Editing a nanobody against a bacterial DUF4440 domain-containing protein

The starting design is a 115-residue nanobody (VHH), and its target is a bacterial DUF4440 domain-containing protein. As modelled, the nanobody has no settled position on the target, so there are no reliable contacts to work from. Every structure here is computed and every binding outcome is inferred from those structures, with nothing measured.

Target sequence: MNKTVENQIINAEECLRQAMLASDVTVLNELLAPEILITSHLGELLKKQDDIGAHESGLIKIHELEPSEQHIQIHGEVAIVSVRMKITGSYNGSPANGDFRFTRVWAVSSRGSWHIVAAHIGKIS

Starting design: QLQLVESGGGLVQAGGSMRLSCAASRNAFPIVMGWHRQAPGKQRELVAKISSVGTYYADSVKGRFTISRDNTKNTVYLQMNSLKVEDTAVYYCAAPVTVIGDYYWGQGTQVTVSS

Residues are numbered sequentially along each chain, not by an antibody scheme. Target residues are always identified as such, and all others belong to the binder. Each mutant is made from the running best, initially the starting design, and compared with it.

1. With V97→T in CDR3, the binder is predicted to hold the target more loosely. Threonine keeps valine's branched shape but trades a methyl group for a hydroxyl. Neither version sits reliably on the target, so no contact explains the loss, and the edit is dropped.

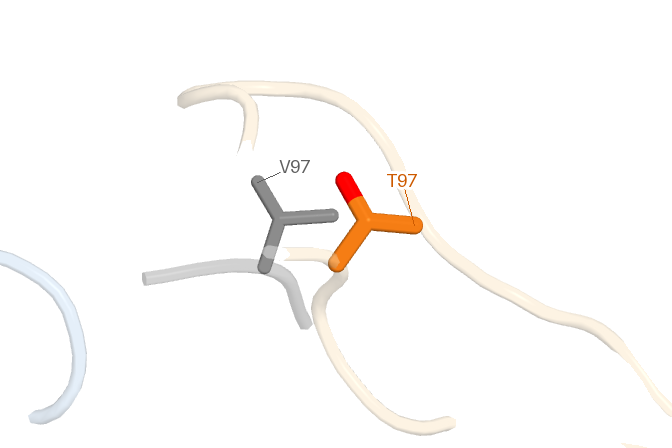
V97→T is shown with the old binder laid onto the new pose, in the close-up colours of gray for the old side chain, orange for the new and blue for target residues, though none is near enough to draw here. Only one of the repeated predictions is pictured each time, with dashes for its possible hydrogen bonds; a bond that most other predictions lack is treated as absent in the text.

2. G101→E in CDR3 weakens predicted affinity. A small, flexible residue gives way to a long acidic one, but without a dependable pose before or after, the cost cannot be traced to size or charge. The starting design stays.

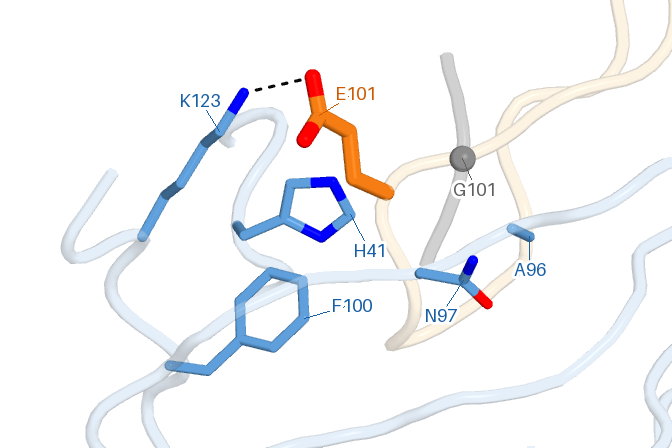
G101→E is shown with target H41, A96, N97, F100 and K123.

3. After T98→M in CDR3, modelled binding deteriorates. Methionine offers a longer, more hydrophobic side chain, yet the binder's placement remains uncertain and gives no explanation. The starting design is still the running best.

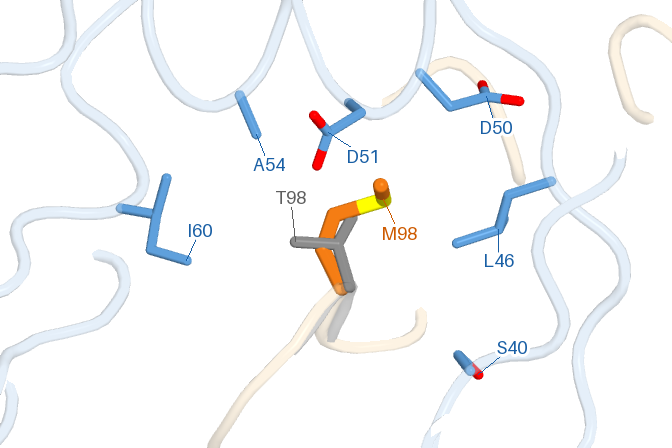
T98→M is shown with target S40, L46, D50, D51, A54 and I60.

4. The mutant combining A28→S and F29→H in CDR1 with V97→P and T98→Y in CDR3 shows improved predicted binding. The binder now has a definite pose. Y98 lies against target strand residues I38, S40 and L46, and both touches and hydrogen-bonds to target D51 in a helix. Tyrosine suits such a mixed patch, offering a ring to the nonpolar groups and a hydroxyl to the polar ones. P97 rests on target L42 and Y91, while H29 only grazes target L59 and S28 has no lasting contact. The CDR3 pair supplies most of these contacts, but no single edit can take the credit. All four enter the running best.

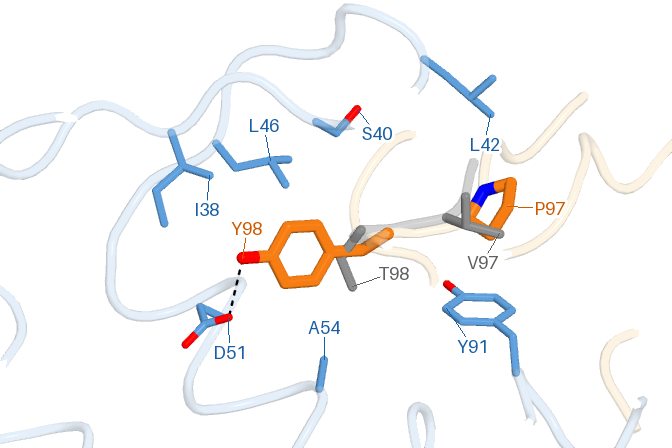
T98→Y and V97→P are shown with target I38, S40, L42, L46, D51 and Y91.

5. Once I100→W is made in CDR3, the binder is expected to bind more loosely. I100 sits in a largely hydrophobic patch formed by target I60, I87, G89, S90, A96 and F100. Tryptophan keeps much of this, reaches target I62 and N97, and adds hydrogen bonds to target H41 and the backbone of target A96. Y98 also gains packing, but V99 leaves target I60 and D102 loses its salt bridge to target K123. The bulky ring may cost its neighbours more than it gains, and isoleucine is retained.

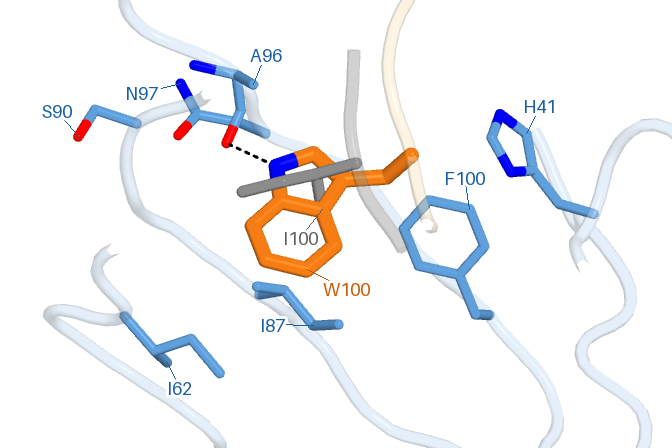
I100→W is shown with target H41, I62, I87, A96, N97 and F100.

6. Together, V53→A in CDR2 and P97→G, I100→Y and G101→E in CDR3 greatly weaken predicted affinity. In the running best, V53 leans on target L45 and K47, P97 and I100 supply hydrophobic packing, and the backbone of G101 hydrogen-bonds to target H41. The mutant has no reliable pose. Trimming two side chains while enlarging two others could spoil the fit in several ways, which cannot be separated here. None of the edits is kept.

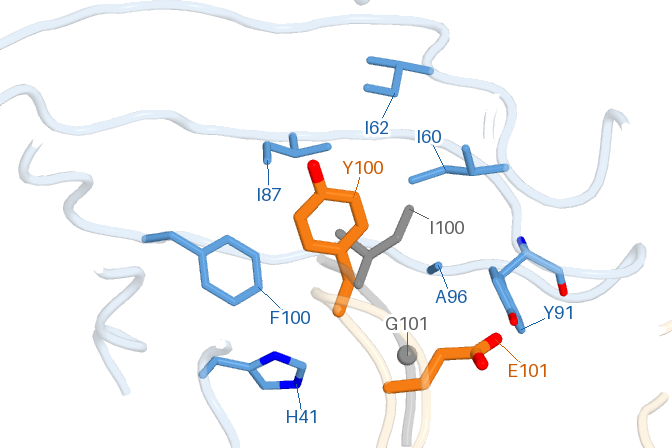
I100→Y and G101→E are shown with target H41, I60, I87, Y91 and F100.

7. After S52→T, V53→M, P97→Q and I100→D, computed binding deteriorates sharply. Beforehand, S52 in CDR2 hydrogen-bonds to target D50 and, through its backbone, to target K47. Afterwards the binder cannot be placed with confidence. Burying aspartate's charge near target I87 and F100 would probably be costly, but all four edits alter contact residues, so any could contribute. The running best stands.

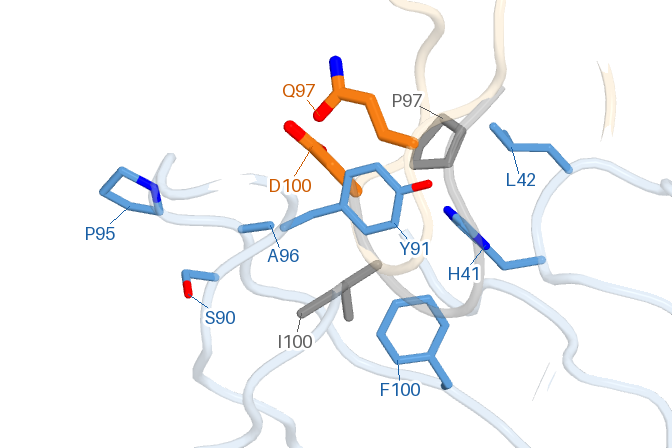
I100→D and P97→Q are shown, with the mutant laid onto the earlier design's pose, beside target H41, L42, Y91, A96 and F100.

8. The mutant carrying V53→W, P97→N, Y98→I and G101→A shows greatly reduced predicted binding. Again the defined pose is lost. Isoleucine has no hydroxyl to offer target D51, asparagine is more polar than the proline resting on target L42 and Y91, and alanine may restrict the backbone beside target H41. These remain possibilities, as does crowding by tryptophan, and the set is discarded.

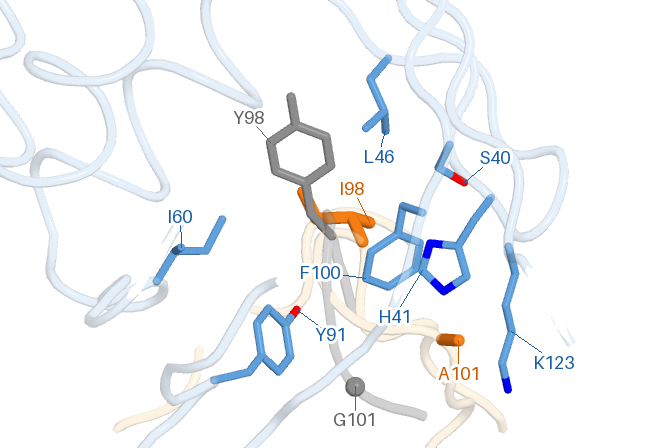
Y98→I and G101→A are shown with target S40, H41, L46, I60, F100 and K123.

9. With I31→P, S52→T, P97→L and Y103→W, the binder is predicted to hold the target less tightly. P31 preserves the CDR1 packing against target L46 and D50, and W103 still meets target L42. T52, however, only brushes target K47 and D50, where serine makes hydrogen bonds. L97 gives up target L42 but stays on target Y91 and adds a backbone hydrogen bond to it. The pose shifts, and V99 loses both target I60 and its backbone hydrogen bond to target H41. The losses seem to outweigh the gains, which include Y98 reaching target H55 and I60. These edits are left behind.

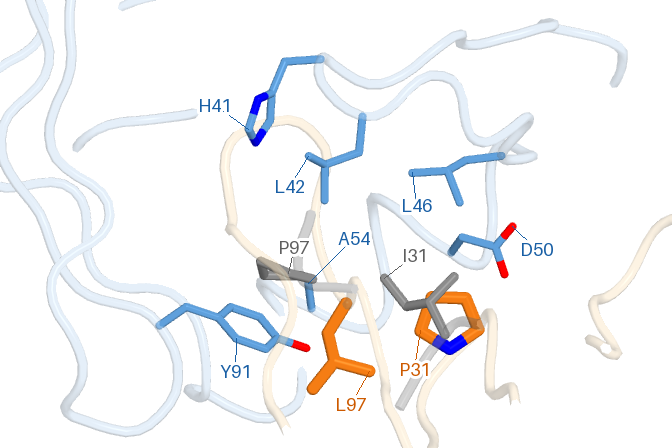
P97→L and I31→P are shown with target L42, L46, D50 and Y91.

10. H29→N in CDR1 improves predicted affinity. Histidine and the smaller asparagine both make only glancing contact with target L59, and the one change elsewhere is that I100 comes away from target I60. The contacts do not explain the gain. N29 joins the running best.

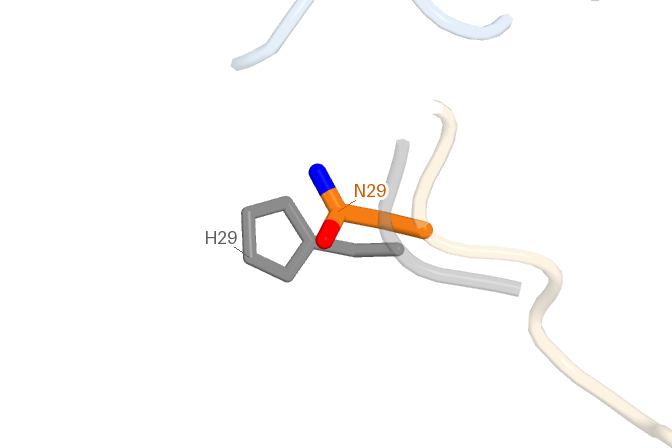
H29→N is shown, with no target residue near enough to draw.

11. After P97→V, which restores the starting residue, modelled binding deteriorates. Proline touches both target L42 and Y91, whereas valine keeps only the latter. Next door, Y98 leaves target I38 and picks up target A54, H55 and Y91. This single reversal shows that proline is favored over valine here, perhaps because its ring restrains the CDR3 backbone in a shape that fits. P97 stays.

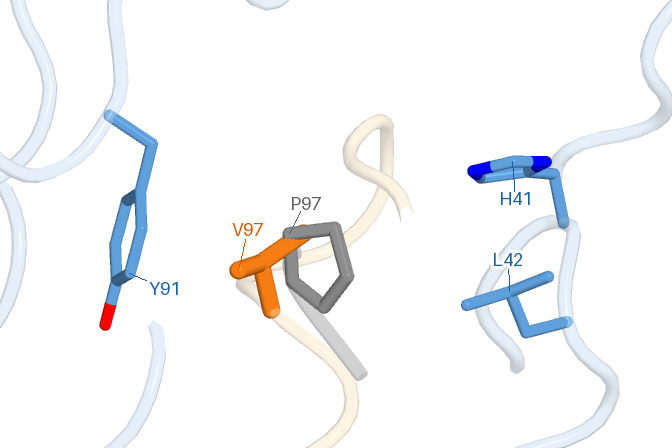
P97→V is shown with target H41, L42 and Y91.

12. The Y98→A mutant shows reduced predicted binding. Tyrosine's packing against target I38, S40, L46 and D51 disappears, along with its hydrogen bond to the last of these. Alanine lies near many target residues but merely skims them, which suggests that a methyl group is too small to fill the site. Y98 is retained.

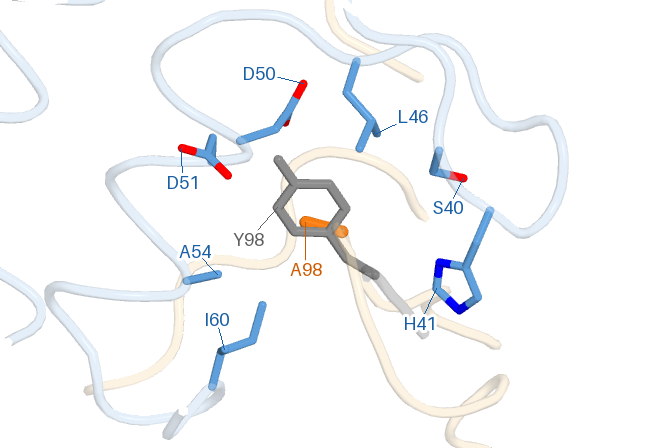
Y98→A is shown with target S40, H41, L46, D50, D51, A54 and I60.

13. With P96→L in CDR3, the binder is predicted to bind far more tightly. Both proline and leucine lie against target E44, so the local partner is unchanged, but the pose shifts. Y98 moves from its former patch to target I60, Y91 and A96, while V99 now meets target L46. Some contacts are given up: L2 with target N92, I31 with target L59, and the backbone hydrogen bond from S52 to target K47. Leucine frees the backbone from proline's ring and adds hydrophobic bulk, and either may let CDR3 seat itself better. L96 is carried into the running best.

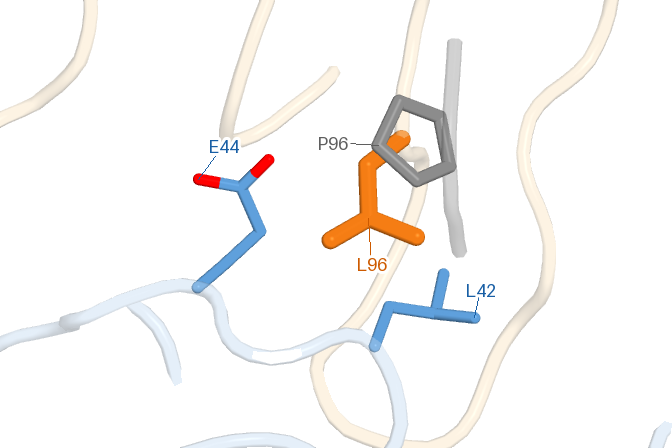
P96→L is shown with target L42 and E44.

14. Combining V32→A, V53→S, Y98→W and V99→L greatly weakens predicted affinity. A32 hardly reaches target E44, on which valine rests. S53 stays against target L45 and hydrogen-bonds to its backbone, but loses target K47. W98 exchanges target Y91 for target I62, and L99 exchanges target L46 for target I121. New hydrogen bonds from Q1 and S52 do not rescue the mutant. Disturbed packing across all three CDRs is a plausible cause, though no edit is isolated, and none is kept.

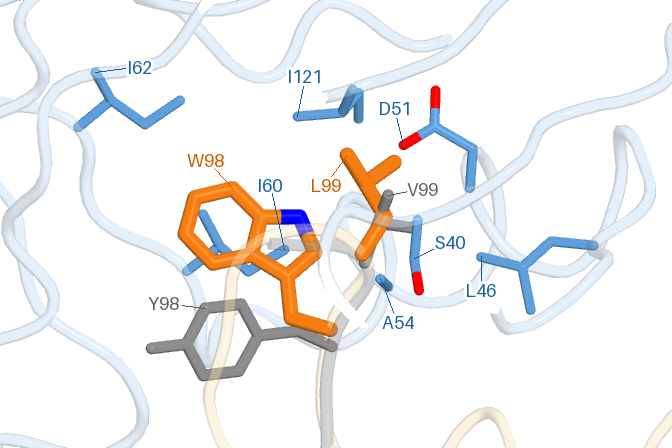
V99→L and Y98→W are shown with target L46, D51, I60, I62 and I121.

15. After N29→D, computed binding remains comparable. In the current pose asparagine rests against target L59, while aspartate instead makes a backbone hydrogen bond to target Y91. One contact seems to substitute for the other, with no evident penalty for the charge. The running best keeps N29.

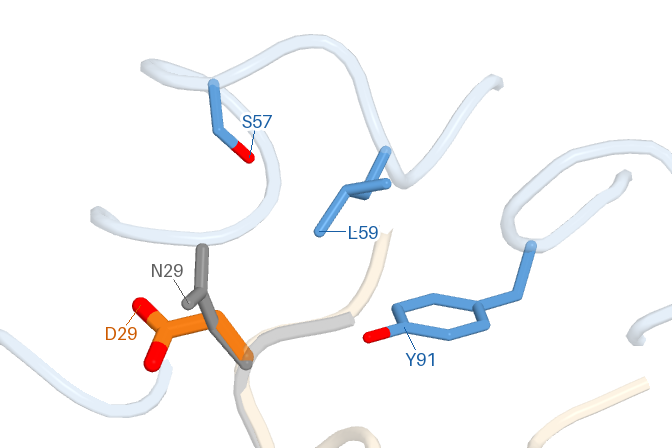
N29→D is shown with target S57, L59 and Y91.

16. The R26→K mutant shows essentially unchanged predicted binding. Neither side chain at this CDR1 position makes a persistent contact with the target, and both are positively charged, so the interface probably has little to respond to. R26 stays.

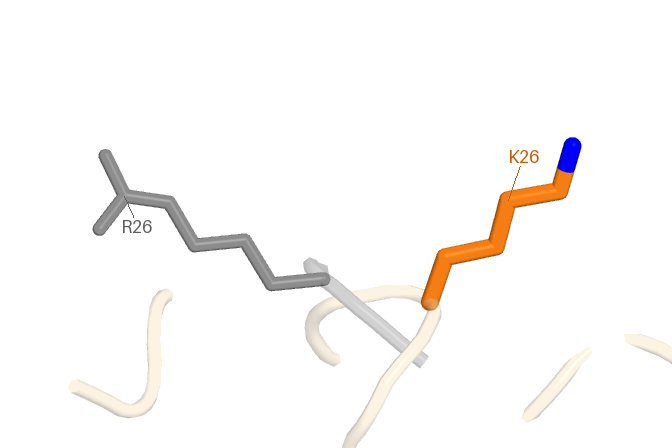
R26→K is shown with the old binder laid onto the new pose and no target residue near enough to draw.

17. Once Y98→G is made, the binder is expected to bind more loosely. The ring that lies across target I60, Y91 and A96 is removed, leaving only a faint touch on target Y91. P97 gains a backbone hydrogen bond to that same residue, apparently too little to compensate. Stripping this side chain is thus unfavorable both before and after the pose shift, and Y98 is kept.

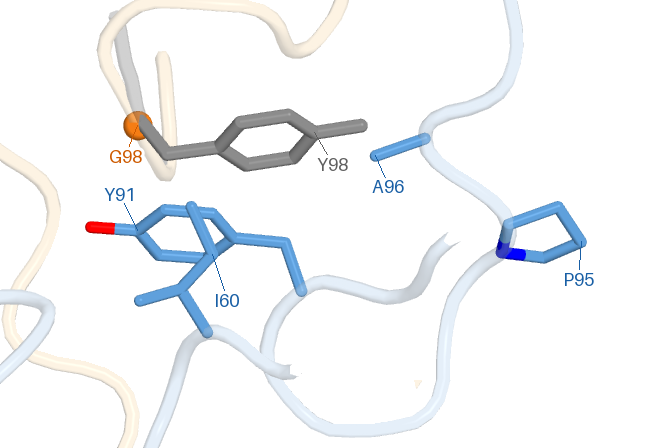
Y98→G is shown with target I60, Y91, P95 and A96.

18. S28→A, a return to the starting residue, leaves predicted affinity about as it is. Both small side chains only graze target L59 and Y91. Serine's hydroxyl therefore seems to add little in this design, even though it arrived in a favorable group of edits. The running best retains S28.

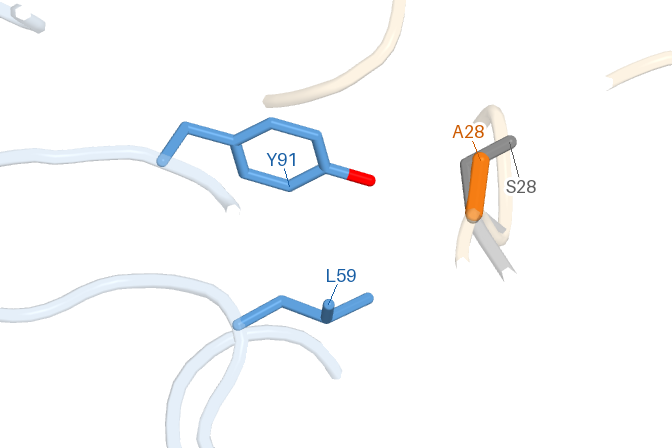
S28→A is shown with target L59 and Y91.

19. After S28→Y, modelled binding remains comparable. Where serine makes only light contact, tyrosine settles against target Y91 and N92, and P97 gains a backbone hydrogen bond to target Y91. Meanwhile D102 loses its salt bridge to target K123. The gains and the loss may cancel, and the edit is not carried forward.

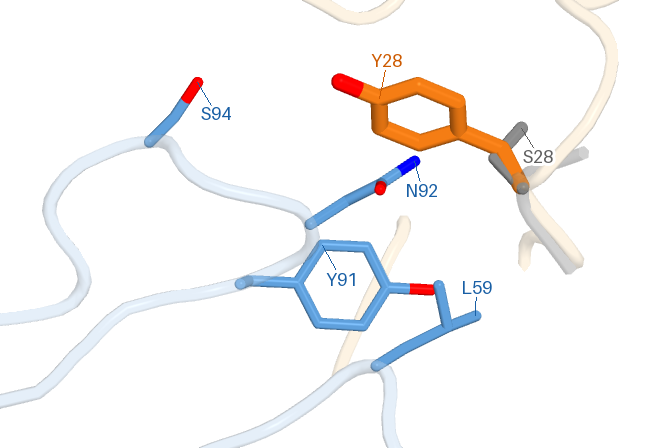
S28→Y is shown with target L59, Y91, N92 and S94.

The overall best is mutant 13, which differs from the start by A28→S, F29→N, P96→L, V97→P and T98→Y. It has a confidently modelled interface and is predicted to bind far better than the starting design.

Final design: QLQLVESGGGLVQAGGSMRLSCAASRNSNPIVMGWHRQAPGKQRELVAKISSVGTYYADSVKGRFTISRDNTKNTVYLQMNSLKVEDTAVYYCAALPYVIGDYYWGQGTQVTVSS

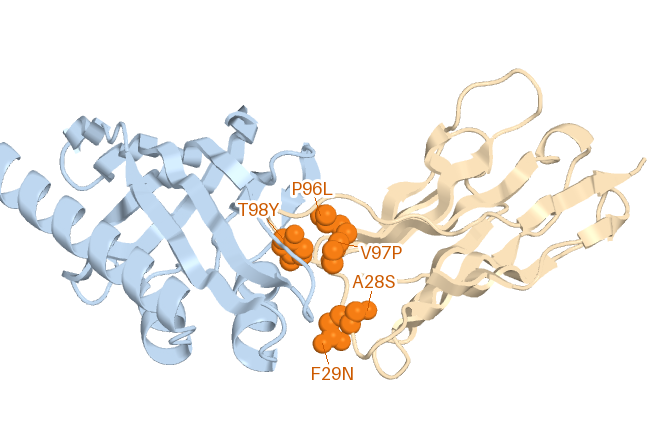
The whole final complex is shown with the target in pale blue, the binder in pale orange and the side chains that differ from the start as orange spheres.

For this target, the predictions favor an interface carried by a largely hydrophobic stretch of CDR3. They prefer leucine to proline at binder position 96, beside target E44, and proline to valine at 97, against target Y91. Position 98 favors tyrosine, whose ring covers target I60, Y91 and A96. Compact branched side chains follow, with V99 on target L46 and D51, and I100 on target I87 and F100.

Polar contacts surround this core in the model. The backbones of I100 and G101 hydrogen-bond to target H41, and D102 pairs with target K123. Target E44 receives a salt bridge from K49 and a hydrogen bond from Y103, while S52 hydrogen-bonds to target D50. I31, V32 and V53 add packing along target residues 44 to 47, although the individual worth of these supporting contacts is untested. Binder position 29 favors asparagine over histidine and accepts aspartate, while 26 and 28 tolerate the substitutions tried.

The predictions argue against shrinking Y98 to alanine or glycine, enlarging I100 to tryptophan, or returning P97 to valine. Every mutant that replaces S52, V53 or G101 also fares worse, though nearly always alongside other edits. Once a pose is established, they favor leaving most contact residues in place and weighing each new contact against what the rest of the interface gives up.